The starting design was a nanobody modelled against the PpiC domain of the chaperone SurA from Bordetella avium. The structures and binding outcomes described here were all computed, and none was measured. Residues are numbered sequentially along each chain, not by an antibody scheme.

Starting nanobody: QWQLVESGGGLVQAGGSLRLSCTASGRTISTVGMGWYRQTAGNEREWVAYIDTGGYTRYADSVKGRFTISRDNAKNTVYLQMNSLKPEDTAVYYCAAFEWPEIIPVEVRPRISWGQGTPVTVSS

Target: VTQTHARHILIKTSAVMSDQQARQRLEQVRQRLESGSAKFEDMARQYSQDATAPQGGDLGWVNPGEMVPSFEAAMNSLKPGEISQPVESPFGWHLVQVLE

In silico complex, binder last:
């Protein structure tokens, strides 16, 4: 059984936050993370709407089958350290980073 | 223990419509989020639609404007109305129930209960 240590940032869609707006915000955050101008944990605390936001988006160690399918597929395609493109789920849009 | 049973699938011409049903037993759907996924051979299940306990709906971009998810809690049933069907919609369609057993739920980490699937074929 392979476990993955991952973290994420969720922006939920709503009547006032469209899919395009959520995805665009995450693209901007991703660029800041990739350039080194922001830390992932700070962006999670600032932008994430998931319960993990106060812990920097940290999901801990994830077993196969624990995440919703699209999130898990994106997570499994990442090498350690990589940050995904915006990933859609039933709840909105995510950035995912694999740590180990 | 949930059981989710889908029905309403079949063969339909492009441009046609189908209505899928998903009836649950063992537990009521009134307290959980419900969704539809679809899967083609060799690929992962693709999210199609989601409806929360309060009736808020979301759709994948590929089906927006054509598909409508709804729930009837009294009948313990979730529906997917599929209009203007395209050959690309051909897949096995799965009903899903989303539960978060933890007191402070992590949104991407639900317990998902799946139905057996109902095949839909859209011919050109």
């Amino acid at each position: 059984v392979t476990q993955t240590h991952a973290r994420h940032i969720l922006i939920k869609t709503s009547a006032v936050m469209s899919d395009q707006q959520a995805r665009q915000r995450l693209e901007q955050v991703r660029q800041r993370l990739e350039s080194g101008s922001a830390k992932f944990e700070d962006m999670a605390r600032q932008y994430s709407q998931d319960a993990t936001a106060p812990q920097g988006g940290d999901l801990g160690w994830v077993n196969p089958g624990e995440m919703v399918p699209s999130f898990e597929a994106a997570m499994n395609s990442l090498k350690p350290g990589e940050i995904s493109q915006p990933v859609e789920s039933p709840f909105g849009w995510h950035l995912v980073q694999v740590l180990e | 223990q949930w059981q989710l049973v889908e029905s309403g699938g079949g063969l339909v011409q492009a441009g046609g419509s189908l209505r899928l049903s998903c009836t649950a037993s063992g537990r009521t759907i009134s307290t959980v989020g419900m969704g539809w996924y679809r899967q083609t051979a060799g690929n992962e299940r693709e999210w199609v639609a989601y409806i929360d306990t309060g009736g808020y709906t979301r759709y994948a971009d590929s089906v927006k404007g054509r598909f409508t998810i709804s729930r009837d809690n009294a009948k313990n049933t979730v529906y997917l109305q599929m209009n203007s069907l395209k050959p690309e919609d051909t897949a096995v369609y799965y009903c899903a129930a989303f539960e978060w057993p933890e007191i402070i739920p992590v949104e991407v980490r639900p317990r998902i209960s799946w139905g057996q699937g109902t095949p839909v074929t859209v011919s050109s």

The binder's CDR2 sat against the target's E88–F91 loop. Binder Y50 lay on target P90 and F91, Y56 hydrogen-bonded to the backbone of target T13 and S14, and R58 formed salt bridges with target D19 and E88. In CDR3, F98 and W100 also met target F91, while E107 paired with target K12 but lay near the like-charged D50. Binder V108 nestled against target H8, M67 and F71, and R109 paired with target E66. From the framework, W47 covered target E88–P90, and Y37 and W114 rested on target P69. Each new design was built on the best so far, the incumbent, and compared with it.

Design 1 carried E107M, P110E and I112L, and it ranked lower than the start. M107 kept none of the glutamate's contacts, including the salt bridge to target K12 and the backbone hydrogen bond to D50. E110 gave up the proline's packing on target V68 and only grazed E66, whereas L112 still reached V68. Binder W100 and V106 also lost their packing, suggesting a general loosening of CDR3.

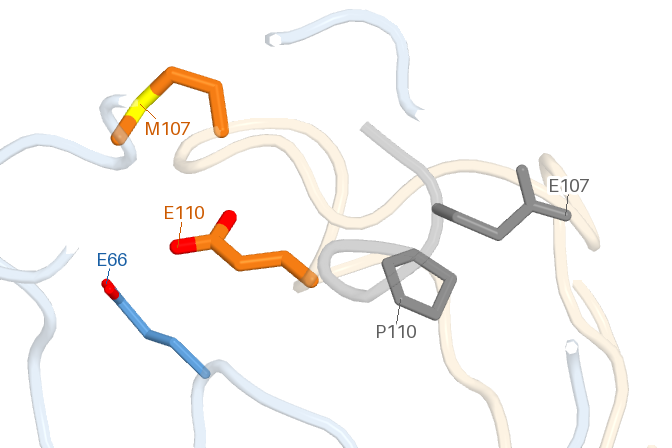
E107M and P110E near target E66, with the old binder laid onto the new pose, old side chains in gray, new ones in orange and the target in blue. The close-ups each come from a single predicted structure, whose polar contacts are dashed; the description keeps to bonds found in a majority of the models.

Design 2 combined R58H, F98Y and A in place of the glutamate, E107A, and predicted binding was improved. H58 traded the arginine's salt bridges for a hydrogen bond to target D19 and kept those to the S89 and P90 backbone. Y98 reached target P90 as well as F91. A107 lost the pairing with target K12 but held the backbone bond to D50, now without a repelling charge. That relief may have helped, though no mutation was isolated. All three were carried forward.

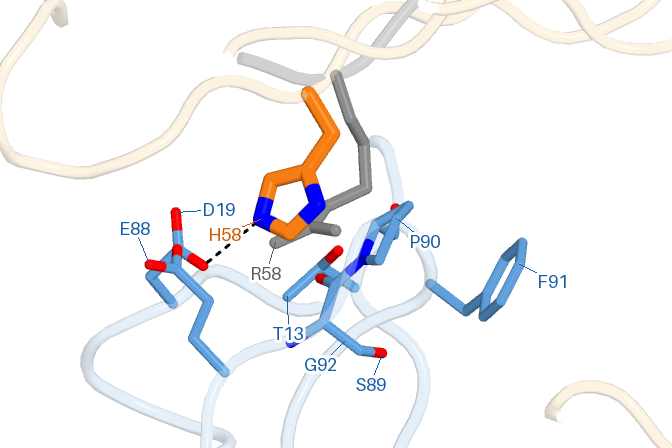
R58H among target T13, D19 and the E88–G92 loop.

Design 3, Y50V alone, was far less likely to bind, by the model. The tyrosine had lain against target P90 and F91, and with valine no reliable pose emerged. Aromatic rings stack well on proline and phenylalanine, and a short, branched side chain probably could not span the gap.

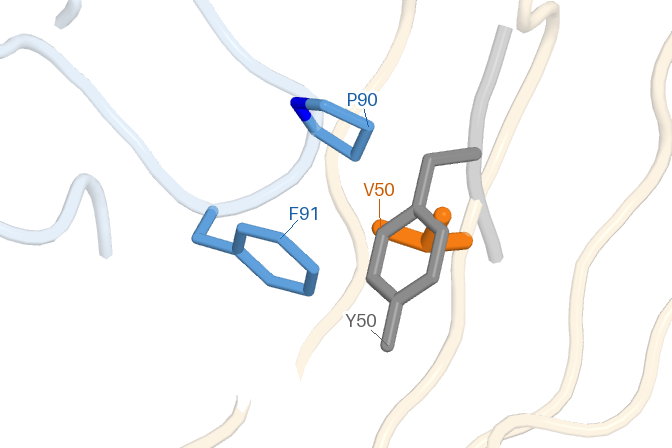
Y50V beside target P90 and F91.

In design 4, H58Q, W100Y and R109I were together predicted to be very damaging. In the incumbent, H58 had bonded to target D19, W100 had leaned on target F91, and R109 had paired with target E66. The variant could not be placed with confidence, so the loss could not be traced to any one of these sites.

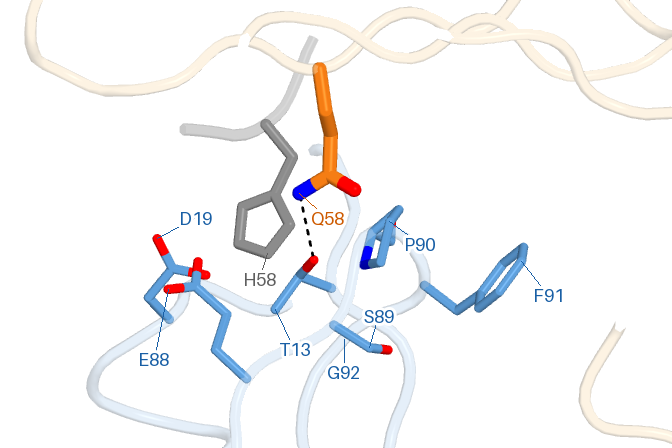
H58Q with target T13, D19 and E88–G92.

Design 5 made the single mutation I104Y in CDR3 and ranked higher. The isoleucine had only brushed target A51, whereas the tyrosine settled against both A51 and T52. Its longer ring seemed to give better coverage of this target loop, even though binder A107 lost contact with target F91. This design became the incumbent.

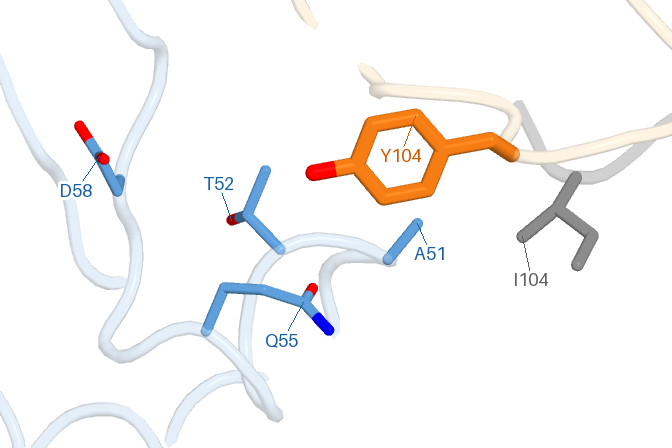
I104Y facing target A51, T52, Q55 and D58.

Design 6 introduced G33S in CDR1 with I103F and R111Y in CDR3, and predicted binding was greatly reduced. None of these positions held a steady target contact before or after. Elsewhere, binder Y56 gained a hydrogen bond to target T13, but binder Y104, V108 and I112 lost their packing on target T52, H8 and V68, respectively. An indirect change in the shape of CDR3 was a possible cause.

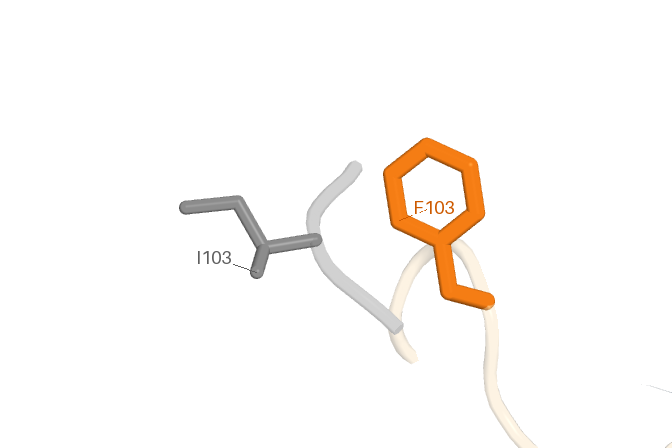
I103F, with the old binder laid onto the new pose and no target residue close enough to draw.

Design 7, with Y50R, Y56F and Y104E, ranked far lower. It gave no trustworthy pose. Charged side chains replaced the rings that had covered target P90 and F91 and target A51 and T52, while binder position 56 lost its hydroxyl beside target T13 and S14. Given design 3, removing Y50 might have been enough by itself.

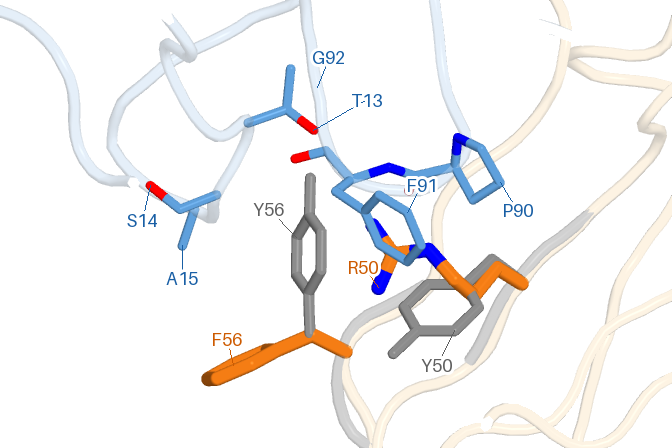
Y50R and Y56F laid onto the earlier design's pose, near target T13–A15 and P90–G92.

In design 8, E102P was predicted to be harmless, ranking about level with the incumbent. Neither residue at this CDR3 position engaged the target steadily. A salt bridge that the incumbent showed between binder D61 and target R23 disappeared at no evident cost. The mutation was not kept.

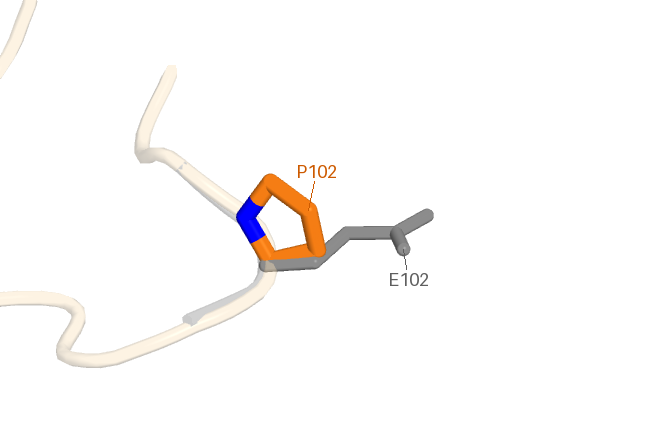
E102P, with no target residue near enough to be shown.

Design 9 changed only R109H, and predicted binding fell sharply. The arginine had paired with target E66, hydrogen-bonded to the backbone of target L59 and W61, and lain along M67. With histidine, the model found no dependable placement. Being shorter and mostly uncharged, histidine probably could supply neither the reach nor the charge for this site.

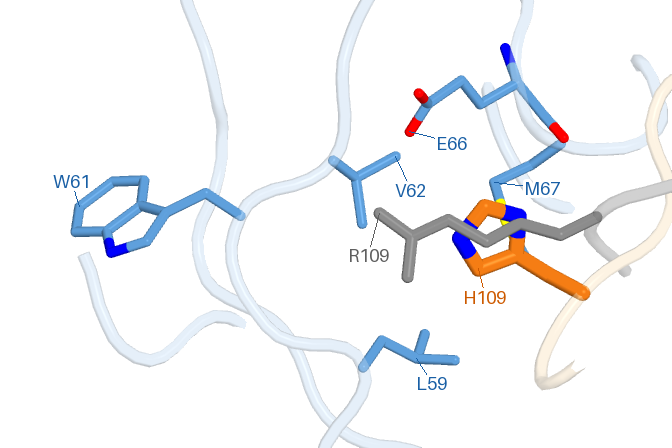
R109H beside target L59, W61, V62, E66 and M67.

Design 10 brought together Y50N, P110N and I112L and was much less likely to bind, by the model. Binder Y50 had covered target P90 and F91, and P110 and I112 had both rested on target V68. The new pose was too uncertain to read, but polar asparagines would be expected to suit these nonpolar surfaces poorly.

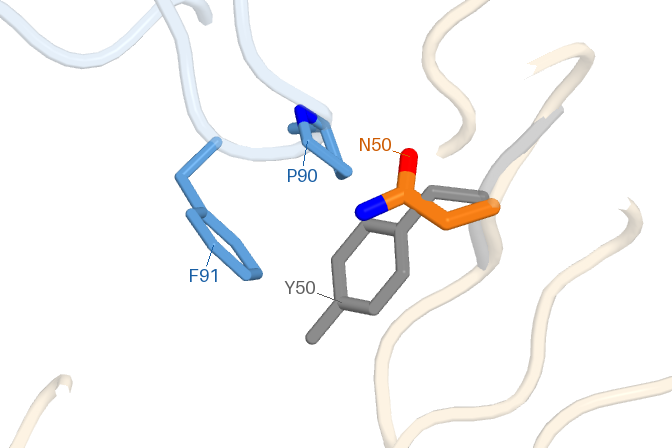
Y50N laid onto the earlier design's pose, next to target P90 and F91.

Design 11 carried H58R, Y98L and A107D, and it ranked lower. R58 regained its salt bridges with target D19 and E88, and L98 touched target P90 and F91. D107, however, lost the backbone bond to target D50, and the pose shifted, bringing binder W100 against target H8 and D50. Repulsion between the aspartates was a plausible cause, though not an isolated one.

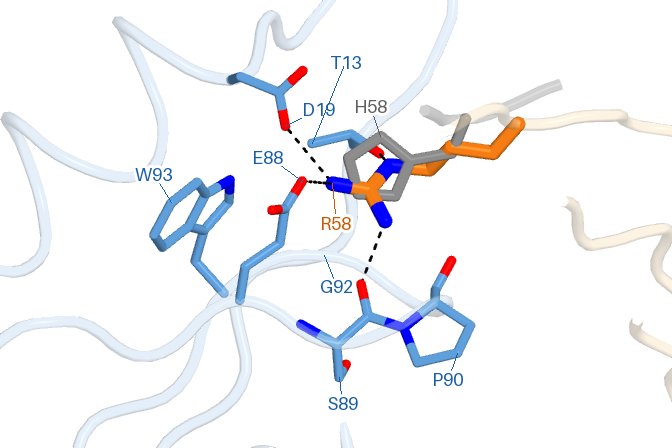
H58R with target T13, D19, E88–P90, G92 and W93.

In design 12, G33S, P101D and E102P were jointly predicted to be advantageous. None of these residues made steady contact with the target. Elsewhere, binder Y56 gained a hydrogen bond to target T13, Y104 gained one to target Q55, and V108 reached target L59. Binder D61, Y104 and R109 lost their links to target R23, T52 and W61, respectively. The benefit presumably came through loop conformation. E102P alone had been neutral, which pointed to the other mutations or to the combination. All three entered the incumbent.

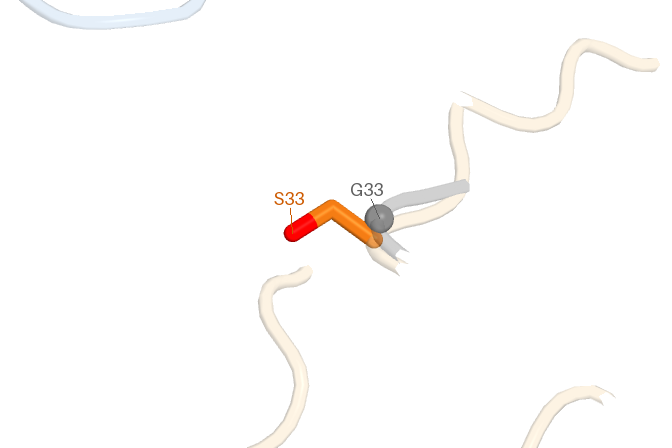
G33S, with no target residue within drawing distance.

Design 13, with W100Y, Y104L and V106L, ranked far below the new incumbent. All three positions let go of the target: 100 of F91, 104 of A51 and Q55, and 106 of T52. Binder A107 also lost its bond to target D50, and V108 its contact with target L59. This stretch of CDR3 appeared to depend on side-chain shape as well as hydrophobicity.

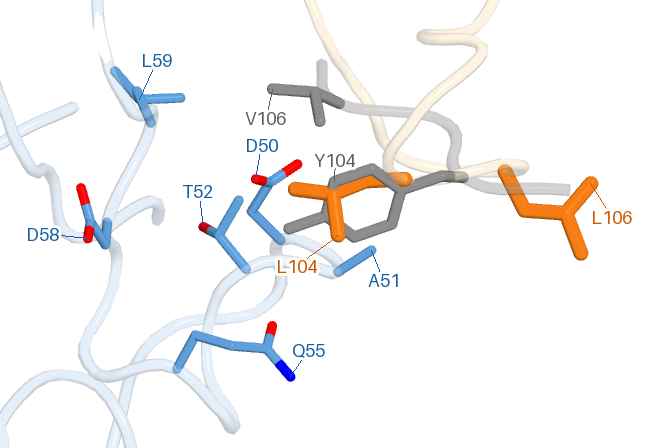
Y104L and V106L near target D50–T52, Q55, D58 and L59.

Design 14 introduced Y104K, P105G and P110A, and predicted binding was strongly reduced. K104 lost the hydrogen bond to target Q55 and scarcely reached A51, and A110 only skimmed target V68. G105, like the proline before it, lightly touched target D50 and A51. New contacts of binder Y98 with target P90 and A107 with target F91 did not compensate. Removing two prolines may also have made the loop more flexible.

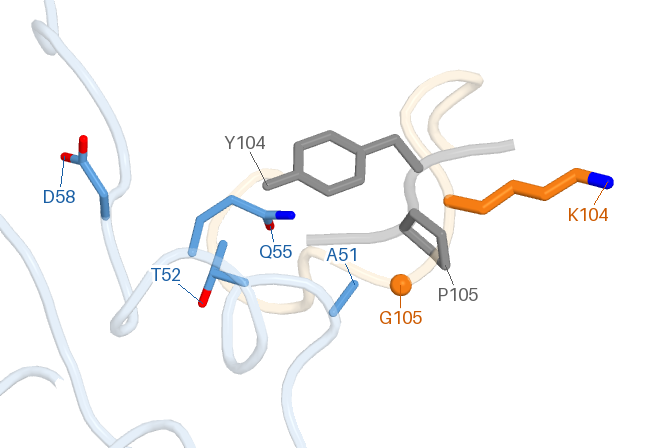
Y104K and P105G beside target A51, T52, Q55 and D58.

In design 15, H58R, Y98F and A107E restored three starting residues and were predicted to be very harmful. The salt bridges to target D19, E88 and K12 returned, and F98 stayed on target F91. But E107 again put a negative charge near target D50, and binder V108 lost packing on target L59 and V68. Surface salt bridges often yield little net energy because their charges must shed water, which could explain why they did not offset these costs.

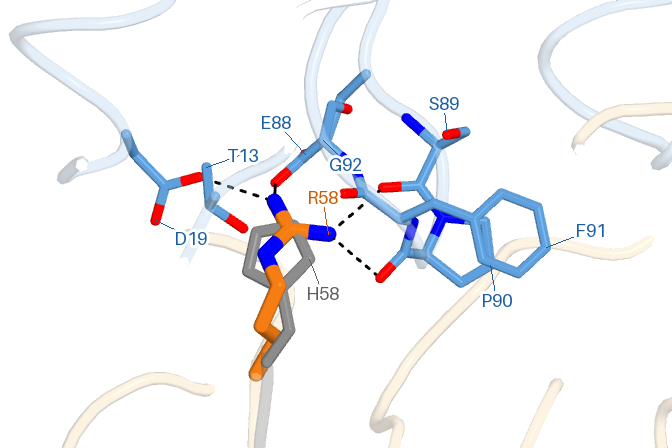
H58R facing target T13, D19 and E88–G92.

Design 16 combined P105F, A107I and V108L and was far less likely to bind, by the model. I107 added packing on target L10, D50 and F91, and L108 reached target F91 and H94 while no longer packing against V68. Both kept their backbone hydrogen bonds, and F105 remained marginal to the interface. Binder Y104, however, came away from target A51 and Q55. The added bulk may have displaced the loop even as it made new local contacts.

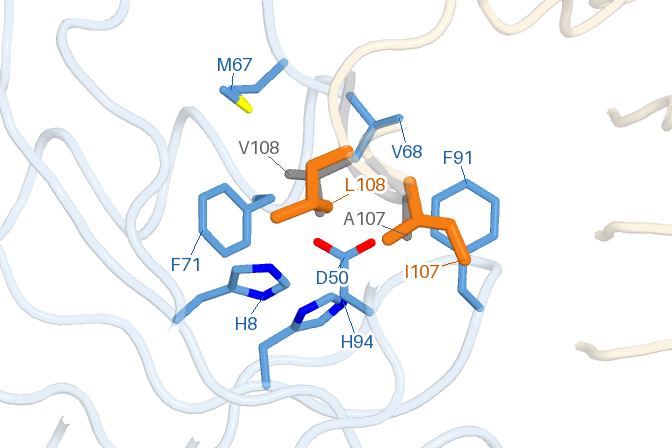
V108L and A107I among target H8, D50, M67, V68, F71, F91 and H94.

Design 17 tested Y59H in CDR2, and predicted binding was essentially unchanged. The tyrosine had just grazed target E88, and the histidine grazed D19 and E88, as befitted a peripheral position. Binder Y56 gained a bond to the backbone of target T13 and A107 touched target F91, without clear benefit. The incumbent stayed.

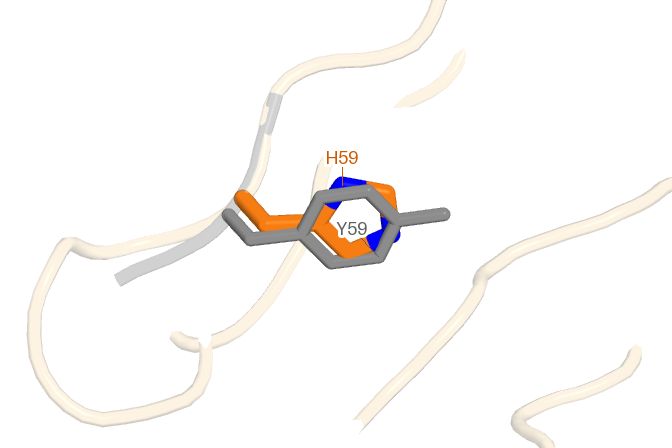
Y59H, with no target residue close enough to appear.

Design 18 carried Y56K, Y104Q and R109Q, and it ranked much lower. These mutations replaced the side chains that had bonded to target T13, Q55 and E66, respectively, and no convincing pose remained. The result agreed with the sensitivity of R109 in design 9, though losing either tyrosine could have contributed.

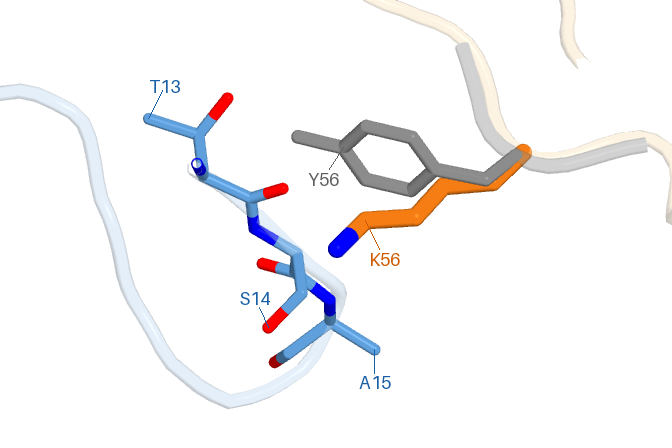
Y56K laid onto the earlier design's pose, beside target T13, S14 and A15.

In design 19, H58R, D101P and Y104R together reduced predicted binding. R58 once more paired with target D19 and E88, and position 101 still had no steady contact. R104 lost the tyrosine's hold on target A51 and Q55. That loss was a likely contributor, but it could not be separated from the other mutations.

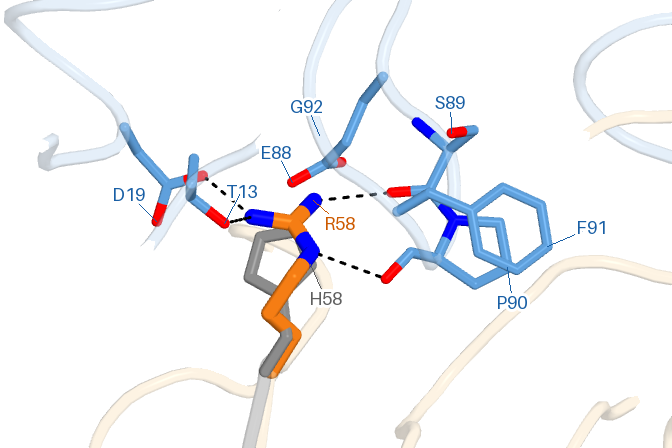
H58R alongside target T13, D19 and the E88–G92 loop.

The best design overall was design 12, which ranked far higher than the start and had a confidently predicted interface. It carried G33S, R58H, F98Y, P101D, E102P, I104Y and E107A.

Final nanobody: QWQLVESGGGLVQAGGSLRLSCTASGRTISTVSMGWYRQTAGNEREWVAYIDTGGYTHYADSVKGRFTISRDNAKNTVYLQMNSLKPEDTAVYYCAAYEWDPIYPVAVRPRISWGQGTPVTVSS

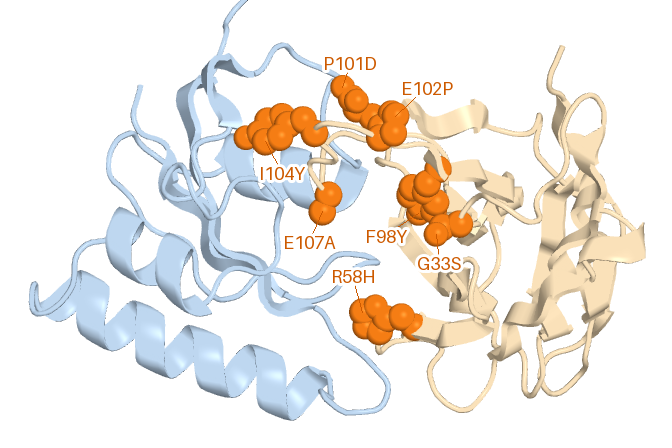
The whole final complex, with the target in pale blue, the binder in pale orange and the side chains that differ from the start as orange spheres.

Against this target, the predictions favored three features supported by single mutations: tyrosine at binder position 50 over target P90 and F91, arginine at 109 reaching target E66 and the L59 backbone, and tyrosine at 104 against the target loop around A51. Around these, the best model kept binder Y98 and W100 on target F91, Y56 on target T13 and S14, and P110 and I112 on target V68. The framework aromatics Y37, W47 and W114 also lined the interface but were never varied.

Combined mutations gave less certain support for histidine at binder position 58, a small, uncharged residue at 107 that preserved the backbone bond to target D50, and a compact valine at 108 against target H8, M67 and F71. The predictions disfavored designs with an acid at 107, extra bulk at 107 and 108, or a replacement for Y50, W100, Y104, R109 or P110. Additional salt bridges or packing did not ensure a higher rank, and loop residues with no steady target contact moved the outcome in both directions, probably by changing how CDR3 presented its contacting side chains.